# Mutating an antibody Fv against a VbhA domain protein

The target was an antitoxin VbhA domain-containing protein from Xanthomonadaceae.

Target sequence: MKQGSTHSPLPLDEQEAQLRHAHVESWIADQHAAGFGVDQHMANALDAYLEGAVALPELLTELRRPYLQ

Starting Fv, numbered sequentially along each chain: VH: QVQLVQSGAEVKKPGASVKVSCKASGYTETNSSDNWVRQATGQGLEWMGGMPLYNGKTGYAQKFQGRVTMTTNTAISTAYMELSSLRSEDTAVYYCVRMRRRVSQNGFTYWLDPWGQGTLVTVSS VL: QSVLTQPPSASGTPGQRVTISCSGSSSNIGSHSVSWYQQLPGTAPKLLIYSNNERPSGVPDRFSGSKSGTSASLAIGGLQSEDEADYYCAAKDDSDDTSVVFGGGTRLTVL

Folding the sequences together gives this model.
């Protein structure tokens, strides 16, 4: 099995960091183009993802959390 | 916390080049960039350029385009700013500084923290 | 001339409140957050306010910031002699993807 577990919390290699930054920038642009906002909960989750503290599945869960109320 | 420590003062003649170093220690966020700001004696702050840590794509202020080069040596956590074809009006304190960013409602919010201690570059005949 | 406009000087007496204005345009303050920096004589600038009105750890709550339209303001309440310094506003500018623009600085004198 490869060592590429999807939720590694430390440290991102350069290619993974670039990918995460591109994803977040695109996601924010899409939200704004669709007329949606980014609240503080979402912003914190996106920042954690950019720094490698959470993996993509955790990020997606956090981005949906307000809608589960 | 990140600390930025810069190389010592330099004295140069017109037409020469100077290369200032900036060593980072402590934890570094990938969601930040290496930036350079200068300040002539008794004058305000002037942004020179920046380089995001995650992709290394430099952007230079138009005033310095063609004379400034910003590079890094990631193995020793050190950023460099080289300014060529020096003139007397380039006499200034040169600061390295981290531009940090956070996701906000309107995209990203940006600020400059921390600052290096500054490097005096004197250009005189 | 600086892209962001600040008054070149301000003054107050200990205990008073002083405000410092910062005027820009739609391409900078109108579209981006403002940060403020304090520069004590002979030292590097220090972050005072970010995200228009947020204080980093260690900055007293008598420092506050605000933004409206294309203008921003720094307020210093309970003025103290150690507040005598130069103050700069800054913001990103859309005319260049990576550019930062500064105000010309305001020299605050505490009388």
């Amino acid at each position: 099995m490869k060592q590429g577990s999807t939720h590694s919390p430390l440290p991102l290699d350069e290619q993974e960091a670039q990918l995460r930054h591109a994803h977040v920038e695109s996601w924010i642009a899409d939200q704004h183009a669709a007329g949606f906002g980014v609240d503080q909960h979402m912003a914190n989750a996106l920042d954690a993802y950019l720094e490698g503290a959470v993996a993509l599945p955790e990020l997606l869960t956090e981005l949906r959390r307000p809608y589960l109320q | 916390q990140v600390q930025l420590v810069q190389s010592g003062a330099e004295v140069k003649k017109p037409g020469a080049s100077v290369k200032v170093s900036c060593k980072a220690s402590g934890y570094t966020e990938t969601n930040s960039s290496d930036n350079w700001v200068r300040q002539a004696t008794g004058q305000g702050l002037e942004w020179m350029g920046g380089m995001p840590l995650y992709n290394g794509k430099t952007g230079y202020a138009q005033k310095f385009q063609g004379r400034v080069t910003m590079t890094t040596n990631t193995a020793i956590s050190t950023a460099y700013m080289e300014l060529s074809s020096l003139r007397s009006e380039d006499t200034a304190v040169y600061y390295c500084v981290r531009m940090r960013r956070r996701v906000s409602q309107n995209g990203f919010t940006y600020w400059l923290d921390p600052w290096g201690q500054g490097t005096l570059v004197t250009v005189s005949s | 001339q600086s892209v962001l406009t600040q008054p070149p000087s301000a003054s107050g007496t200990p205990g008073q409140r002083v405000t410092i204005s910062c005027s820009g345009s739609s391409s900078n303050i109108g579209s981006h957050s403002v940060s403020w920096y304090q520069q004590l004589p002979g030292t590097a600038p220090k972050l005072l306010i970010y995200s228009n009105n947020e204080r980093p750890s260690g900055v007293p709550d008598r420092f506050s910031g605000s933004k409206s339209g294309t203008s921003a303001s720094l307020a210093i309440g309970g003025l103290q002699s150690e507040d005598e310094a130069d103050y700069y506003c800054a913001a990103k500018d859309d005319s260049d993807d990576t550019s930062v623009v500064f105000g010309g600085g305001t020299r605050l004198t505490v009388l």

All structures and outcomes described here were computed from predictions of the binding interface, and none was measured.

## The CDR-H3 loop and its neighbours

The first round combined heavy-chain R102S, S104P and Q105H. R102 had rested against target D47, S104 had grazed target V38, and Q105 had made a backbone hydrogen bond to target H32. The modelled interface deteriorated. The variant could not be placed reliably on the target, and no single mutation could be blamed.

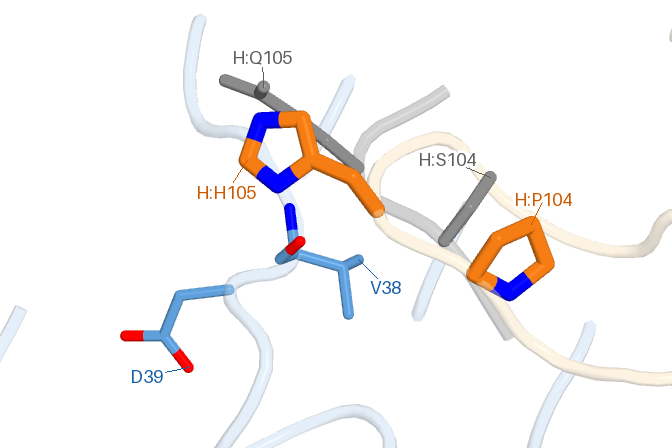
Heavy-chain Q105H and S104P near target V38 and D39, with old side chains in gray, new ones in orange and target residues in blue. In every panel, a dashed line is a polar contact in that particular model; the discussion ignores those that don't recur across predictions.

Round 2 introduced heavy-chain Y54F, R101Y and N106G. Y54, in CDR-H2, had lain against target A17, Q18 and H21. R101 had hydrogen-bonded to target H21 and formed a salt bridge with target E25, while N106 had only brushed target H32. The result was a predicted loss, again without a dependable binding geometry. Removing the charge opposite E25 was one plausible cause.

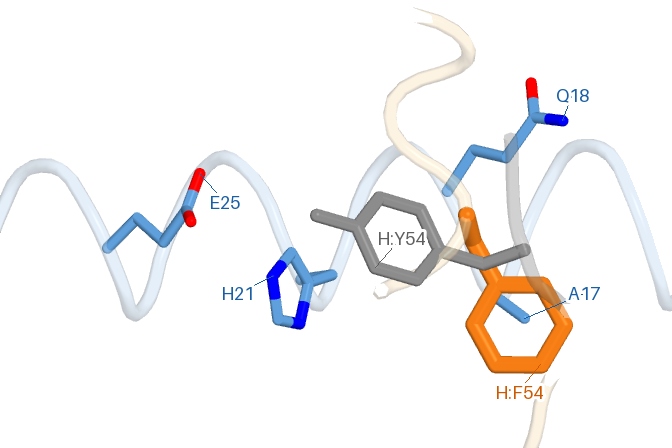
Heavy-chain Y54F with target A17, Q18, H21 and E25.

Round 3 tested heavy-chain N106I alone, replacing the asparagine that skimmed target H32. The prediction was essentially unchanged, and the starting sequence remained the working design. Isoleucine met H32 just as lightly, suggesting that this position contributed little. Some contacts from heavy-chain E29, T30 and N31 to target E51 disappeared at no evident net cost.

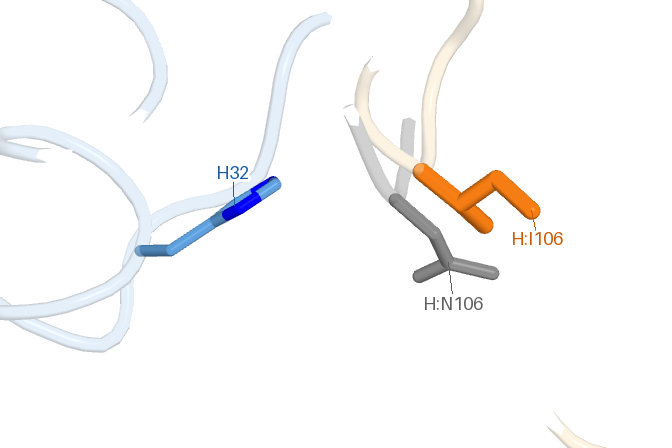
Heavy-chain N106I beside target H32.

Heavy-chain T30F, R102E and G107P followed in round 4. T30, in CDR-H1, had hydrogen-bonded to target E51 through both side chain and backbone. R102 had adjoined target D47, and G107 had lightly touched target I28 and H32. By the model, this variant was far less likely to bind, and its placement was uncertain. A lost hydroxyl, an acid facing D47 and a stiffened loop could each have contributed.

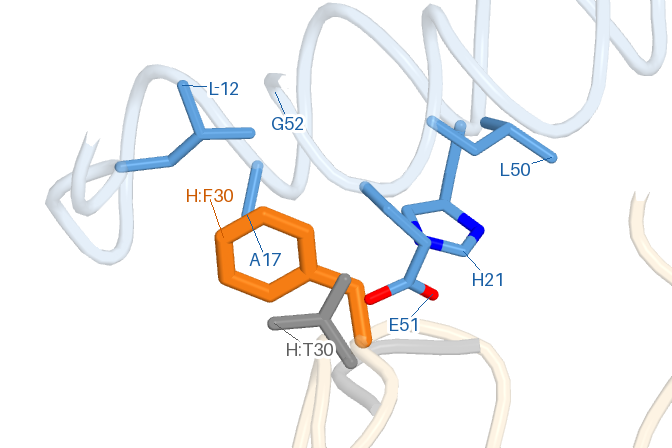
Heavy-chain T30F, laid onto the earlier design's pose, with target L12, A17, H21, L50, E51 and G52.

In round 5, heavy-chain R101G removed the side chain that had engaged target H21 and E25. The modelled interface worsened, and no trustworthy pose emerged. Arginine can donate hydrogen bonds while balancing a carboxylate, so it probably anchored the loop to this helix, although glycine may also have loosened the backbone.

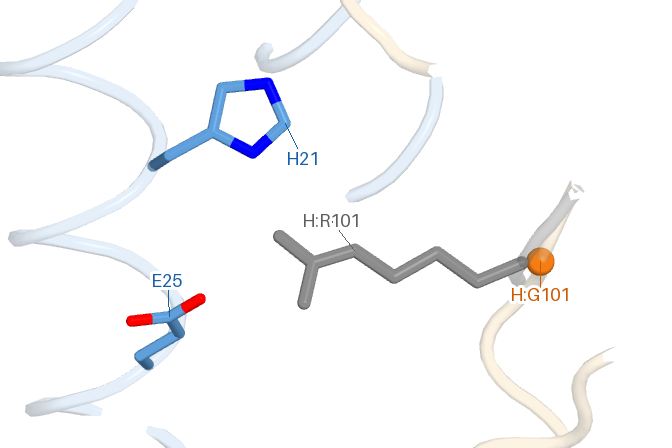
Heavy-chain R101G, laid onto the earlier design's pose, with target H21 and E25.

Round 6 made the conservative mutation heavy-chain V103I. The valine had nestled against target A43, L46 and D47, with a backbone hydrogen bond to D47. A predicted loss followed, and the model could not settle on an arrangement of the complex. Since isoleucine is only a methylene larger, the site may have had little spare room.

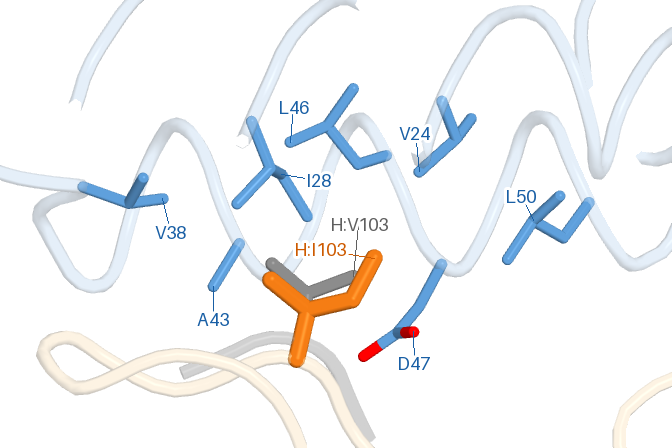
Heavy-chain V103I among target V24, I28, V38, A43, L46, D47 and L50.

Round 7 applied heavy-chain Q105Y to a residue whose contact had been its backbone hydrogen bond to target H32. The modelled interface improved, and this variant became the working design. Y105 retained that bond, lay against target G37 and added a backbone-to-backbone hydrogen bond with target V38. Glycine leaves the main chain exposed, which probably let the flat ring settle close to this target loop.

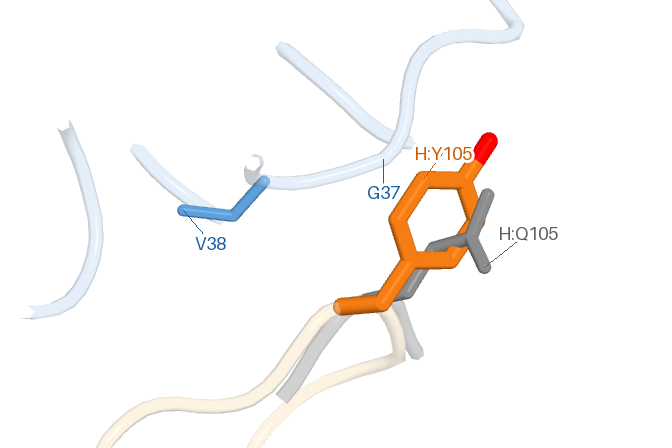
Heavy-chain Q105Y with target G37 and V38.

## CDR-H1, CDR-H2 and the flanks of CDR-H3

Round 8 combined heavy-chain E29Y, R101S and S104R. E29 had touched target E51 despite their like charges, R101 had bonded to target H21 and E25, and S104 had sat at the edge of target V38. The predicted loss was large. The pose shifted, neither Y29 nor S101 held a steady contact, and heavy-chain Y27, T30 and N31 lost hydrogen bonds to E51. A new salt bridge from R104 to target D47, with added packing elsewhere, evidently did not compensate.

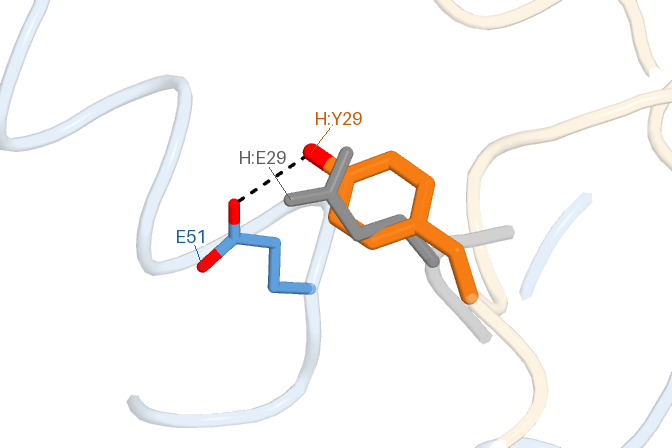
Heavy-chain E29Y near target E51.

The mutation in round 9, heavy-chain Y110E, altered a CDR-H3 residue that had no stable contact with the target. The variant was more likely to bind, by the model, and was carried forward. E110 made no lasting contact either. The close approach of like charges between heavy-chain E29 and target E51 disappeared, but the contacts offered no clear explanation for the gain.

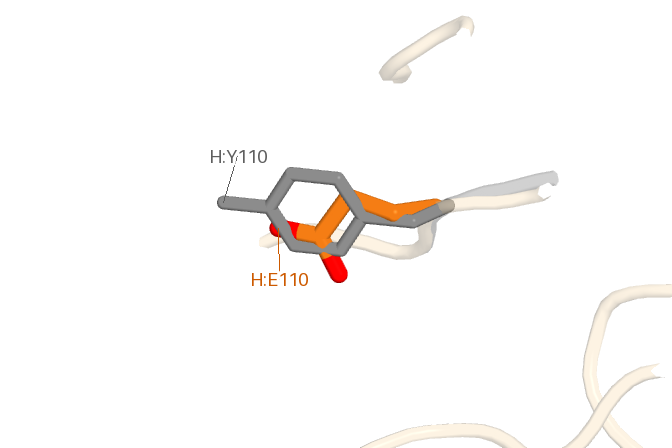
Heavy-chain Y110E, with no target residue close enough to be drawn.

Round 10 brought heavy-chain T30I, N31G and Y54H. In the working design, T30 had hydrogen-bonded to target E51 and the backbone of target L50. N31 had touched target H21 and L50 and bonded to E51 through its backbone, while Y54 had covered target Q18 and H21. The modelled interface deteriorated sharply, leaving no credible pose. The loss of T30's hydroxyl, along with reduced packing around H21, may have been responsible.

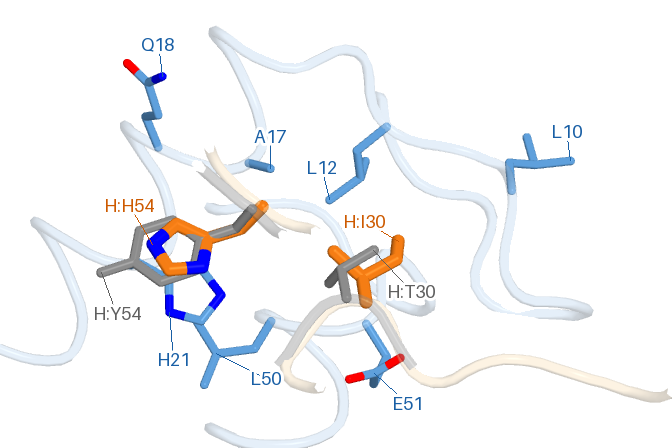
Heavy-chain T30I and Y54H with target L10, L12, A17, Q18, H21, L50 and E51.

Heavy-chain E29F, Y54F and Y105V made up round 11. E29 had leaned on target E51, Y54 on target Q18 and H21, and Y105 on target G37, with backbone bonds to target H32 and V38. A large predicted loss resulted. F29 lacked steady contact, F54 kept only H21, and V105 lay against target V38 and D39 without the earlier hydrogen bonds. Heavy-chain Y27 and T30 also lost hydrogen bonds, so the damage appeared to be spread across the interface.

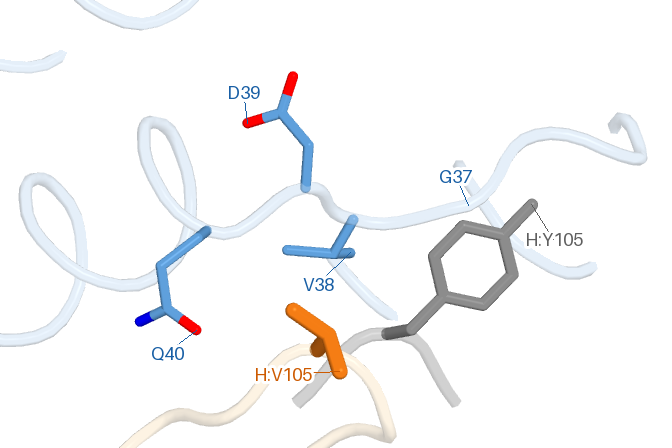
Heavy-chain Y105V with target G37, V38, D39 and Q40.

Round 12 joined heavy-chain Y54I, N55D and R101S. Y54 had contacted target Q18 and H21, N55 had adjoined Q18, and R101 had paired with target E25. The model judged binding much less likely and found no convincing placement. Losing a ring and a positive charge, while adding an acid near an already acidic helix, offered a likely collective explanation.

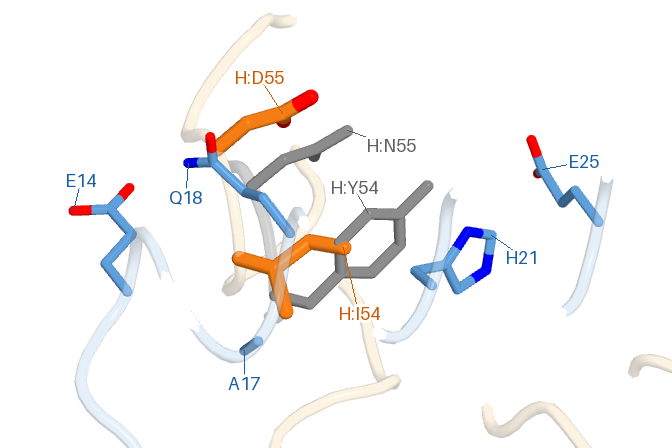
Heavy-chain Y54I and N55D with target E14, A17, Q18, H21 and E25.

In round 13, heavy-chain N55W and F108W were combined with light-chain S31G. N55 had touched target Q18, F108 had rested on target E25 and I28, and S31, in CDR-L1, had made no steady contact. The outcome was a predicted gain, and all three mutations entered the working design.

W55 now lay against target H21. W108 kept the phenylalanine's contacts, reached target V24 and L50, and hydrogen-bonded to E25, whereas light-chain G31 stayed out of contact. Heavy-chain T30 gained a backbone bond to H21, and heavy-chain Y54 extended to target E14 and A17. An indole, with its broad nonpolar face and NH donor, seemed well suited to a hydrophobic patch bordered by a glutamate, but no mutation was tested separately.

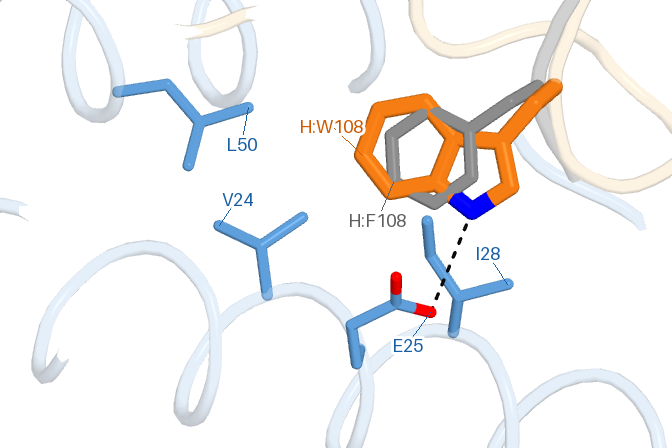
Heavy-chain F108W with target V24, E25, I28 and L50.

## Around target D47 and E51, and the light chain

Round 14 tested heavy-chain R102F, replacing the arginine that had lain against target D47. The modelled interface deteriorated markedly. F102 still touched D47, but heavy-chain T30 lost its backbone bond to target H21, and heavy-chain Y54 lost target Q18 and H21. Although no salt bridge had been seen at position 102, its positive charge may have helped orient the antibody on this acidic surface.

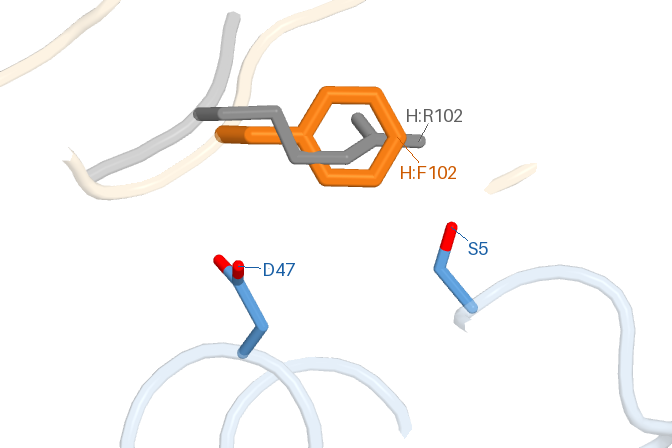
Heavy-chain R102F with target S5 and D47.

Heavy-chain Y27D, E29D and S104N came together in round 15. Y27 had hydrogen-bonded to target E51, E29 was again near that like charge, and S104 had grazed target V38. The variant was far less likely to bind, by the model. Neither aspartate held a contact, and heavy-chain T30 and N31 lost their bonds to E51, while N104 brushed V38 much as serine had. Extra negative charge in CDR-H1 may have repelled E51.

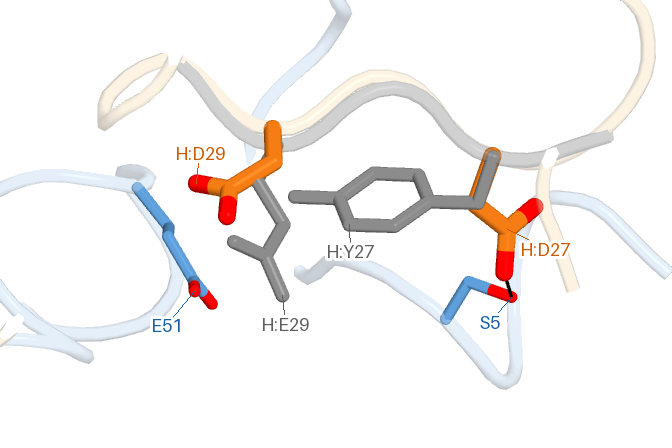
Heavy-chain Y27D and E29D near target S5 and E51, with the old binder laid onto the new pose.

Round 16 substituted a neutral polar side chain for the arginine beside target D47, through heavy-chain R102Q. This produced a large predicted loss. Q102 maintained the contact with D47, but heavy-chain W108 lost its hydrogen bond to target E25. Every replacement tried at position 102 lacked positive charge and appeared in a poorer variant, suggesting that touching D47 was not enough.

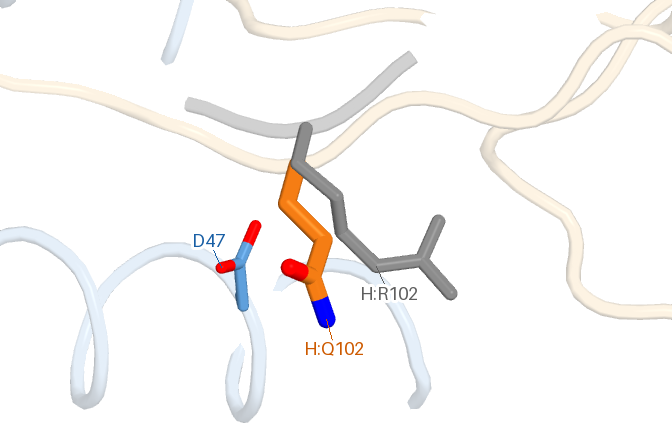
Heavy-chain R102Q beside target D47.

Round 17 examined light-chain D94S, at a CDR-L3 position without steady target contact. The modelled interface was neither clearly better nor worse, and the mutation was not kept. S94 also made no stable contact, which probably explained why removing the charge mattered so little.

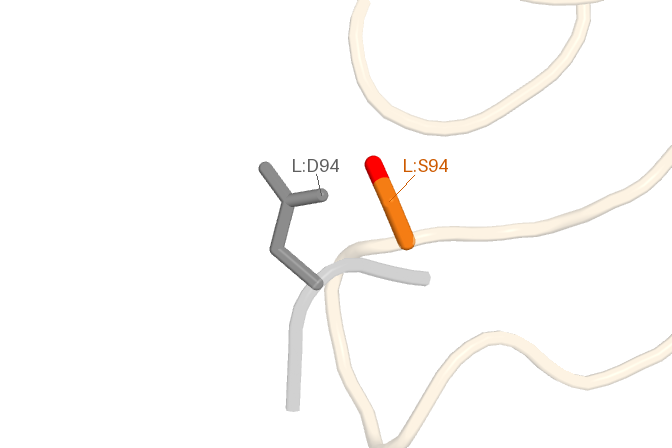
Light-chain D94S, with no target residue close enough to be drawn.

In round 18, heavy-chain S104R enlarged the serine that had skirted target V38. Binding became much less likely in the model. R104 made only glancing contacts with target V38, Q40, A43 and D47, and the salt bridge of round 8 did not recur. These contacts did not explain the size of the loss, though a long side chain may have been hard to accommodate.

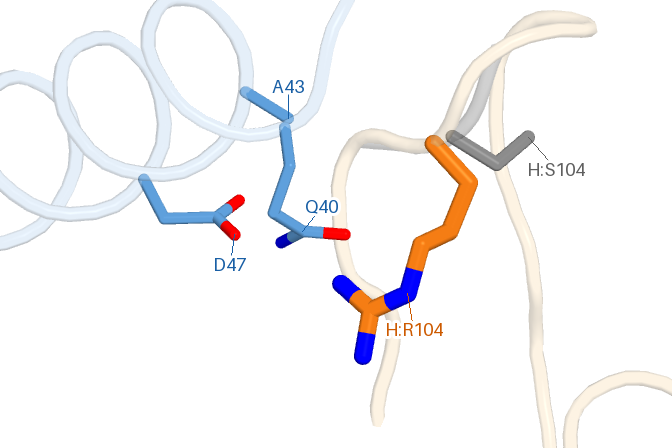
Heavy-chain S104R with target Q40, A43 and D47.

## The interface as a whole

The best design was the one from round 13, carrying heavy-chain N55W, Q105Y, F108W and Y110E with light-chain S31G. It was far more likely to bind than the starting Fv, by the model, although its predicted interface was only moderately confident.

Its sequence was: VH: QVQLVQSGAEVKKPGASVKVSCKASGYTETNSSDNWVRQATGQGLEWMGGMPLYWGKTGYAQKFQGRVTMTTNTAISTAYMELSSLRSEDTAVYYCVRMRRRVSYNGWTEWLDPWGQGTLVTVSS VL: QSVLTQPPSASGTPGQRVTISCSGSSSNIGGHSVSWYQQLPGTAPKLLIYSNNERPSGVPDRFSGSKSGTSASLAIGGLQSEDEADYYCAAKDDSDDTSVVFGGGTRLTVL

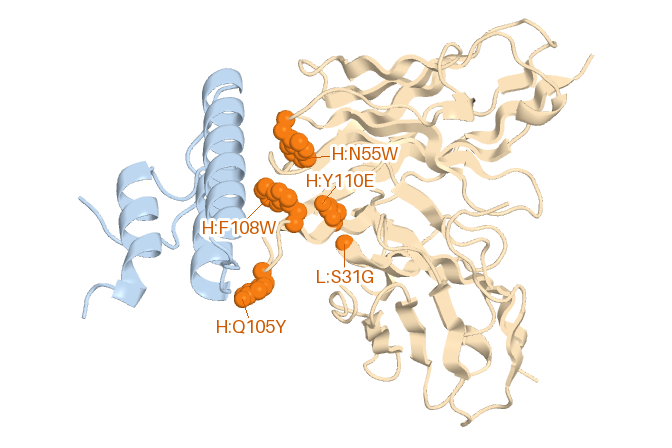
The whole final complex, with the target in pale blue, the binder in pale orange and side chains that differ from the start as orange spheres.

The heavy chain carried the interface. In its CDR-H3, the predictions favored arginine at 101 for target H21 and E25, arginine at 102 beside target D47, and a compact valine at 103 among target I28, V38, A43 and L46. They also favored tyrosine at 105 against target G37 and V38, and glutamate at 110 for reasons that remained unclear.

On evidence from combined mutations, the predictions preferred heavy-chain W108 over target V24, E25, I28 and L50, aromatic heavy-chain Y54 and W55 around target H21, and the hydrogen-bonding heavy-chain Y27, T30 and N31 facing target E51. Heavy-chain position 106 and light-chain position 94 tolerated the mutations tested alone. The changes to avoid, by these predictions, were removing either heavy-chain arginine at 101 or 102, enlarging heavy-chain V103, placing arginine at heavy-chain 104 and, less certainly, adding acidic side chains directly opposite the target's own.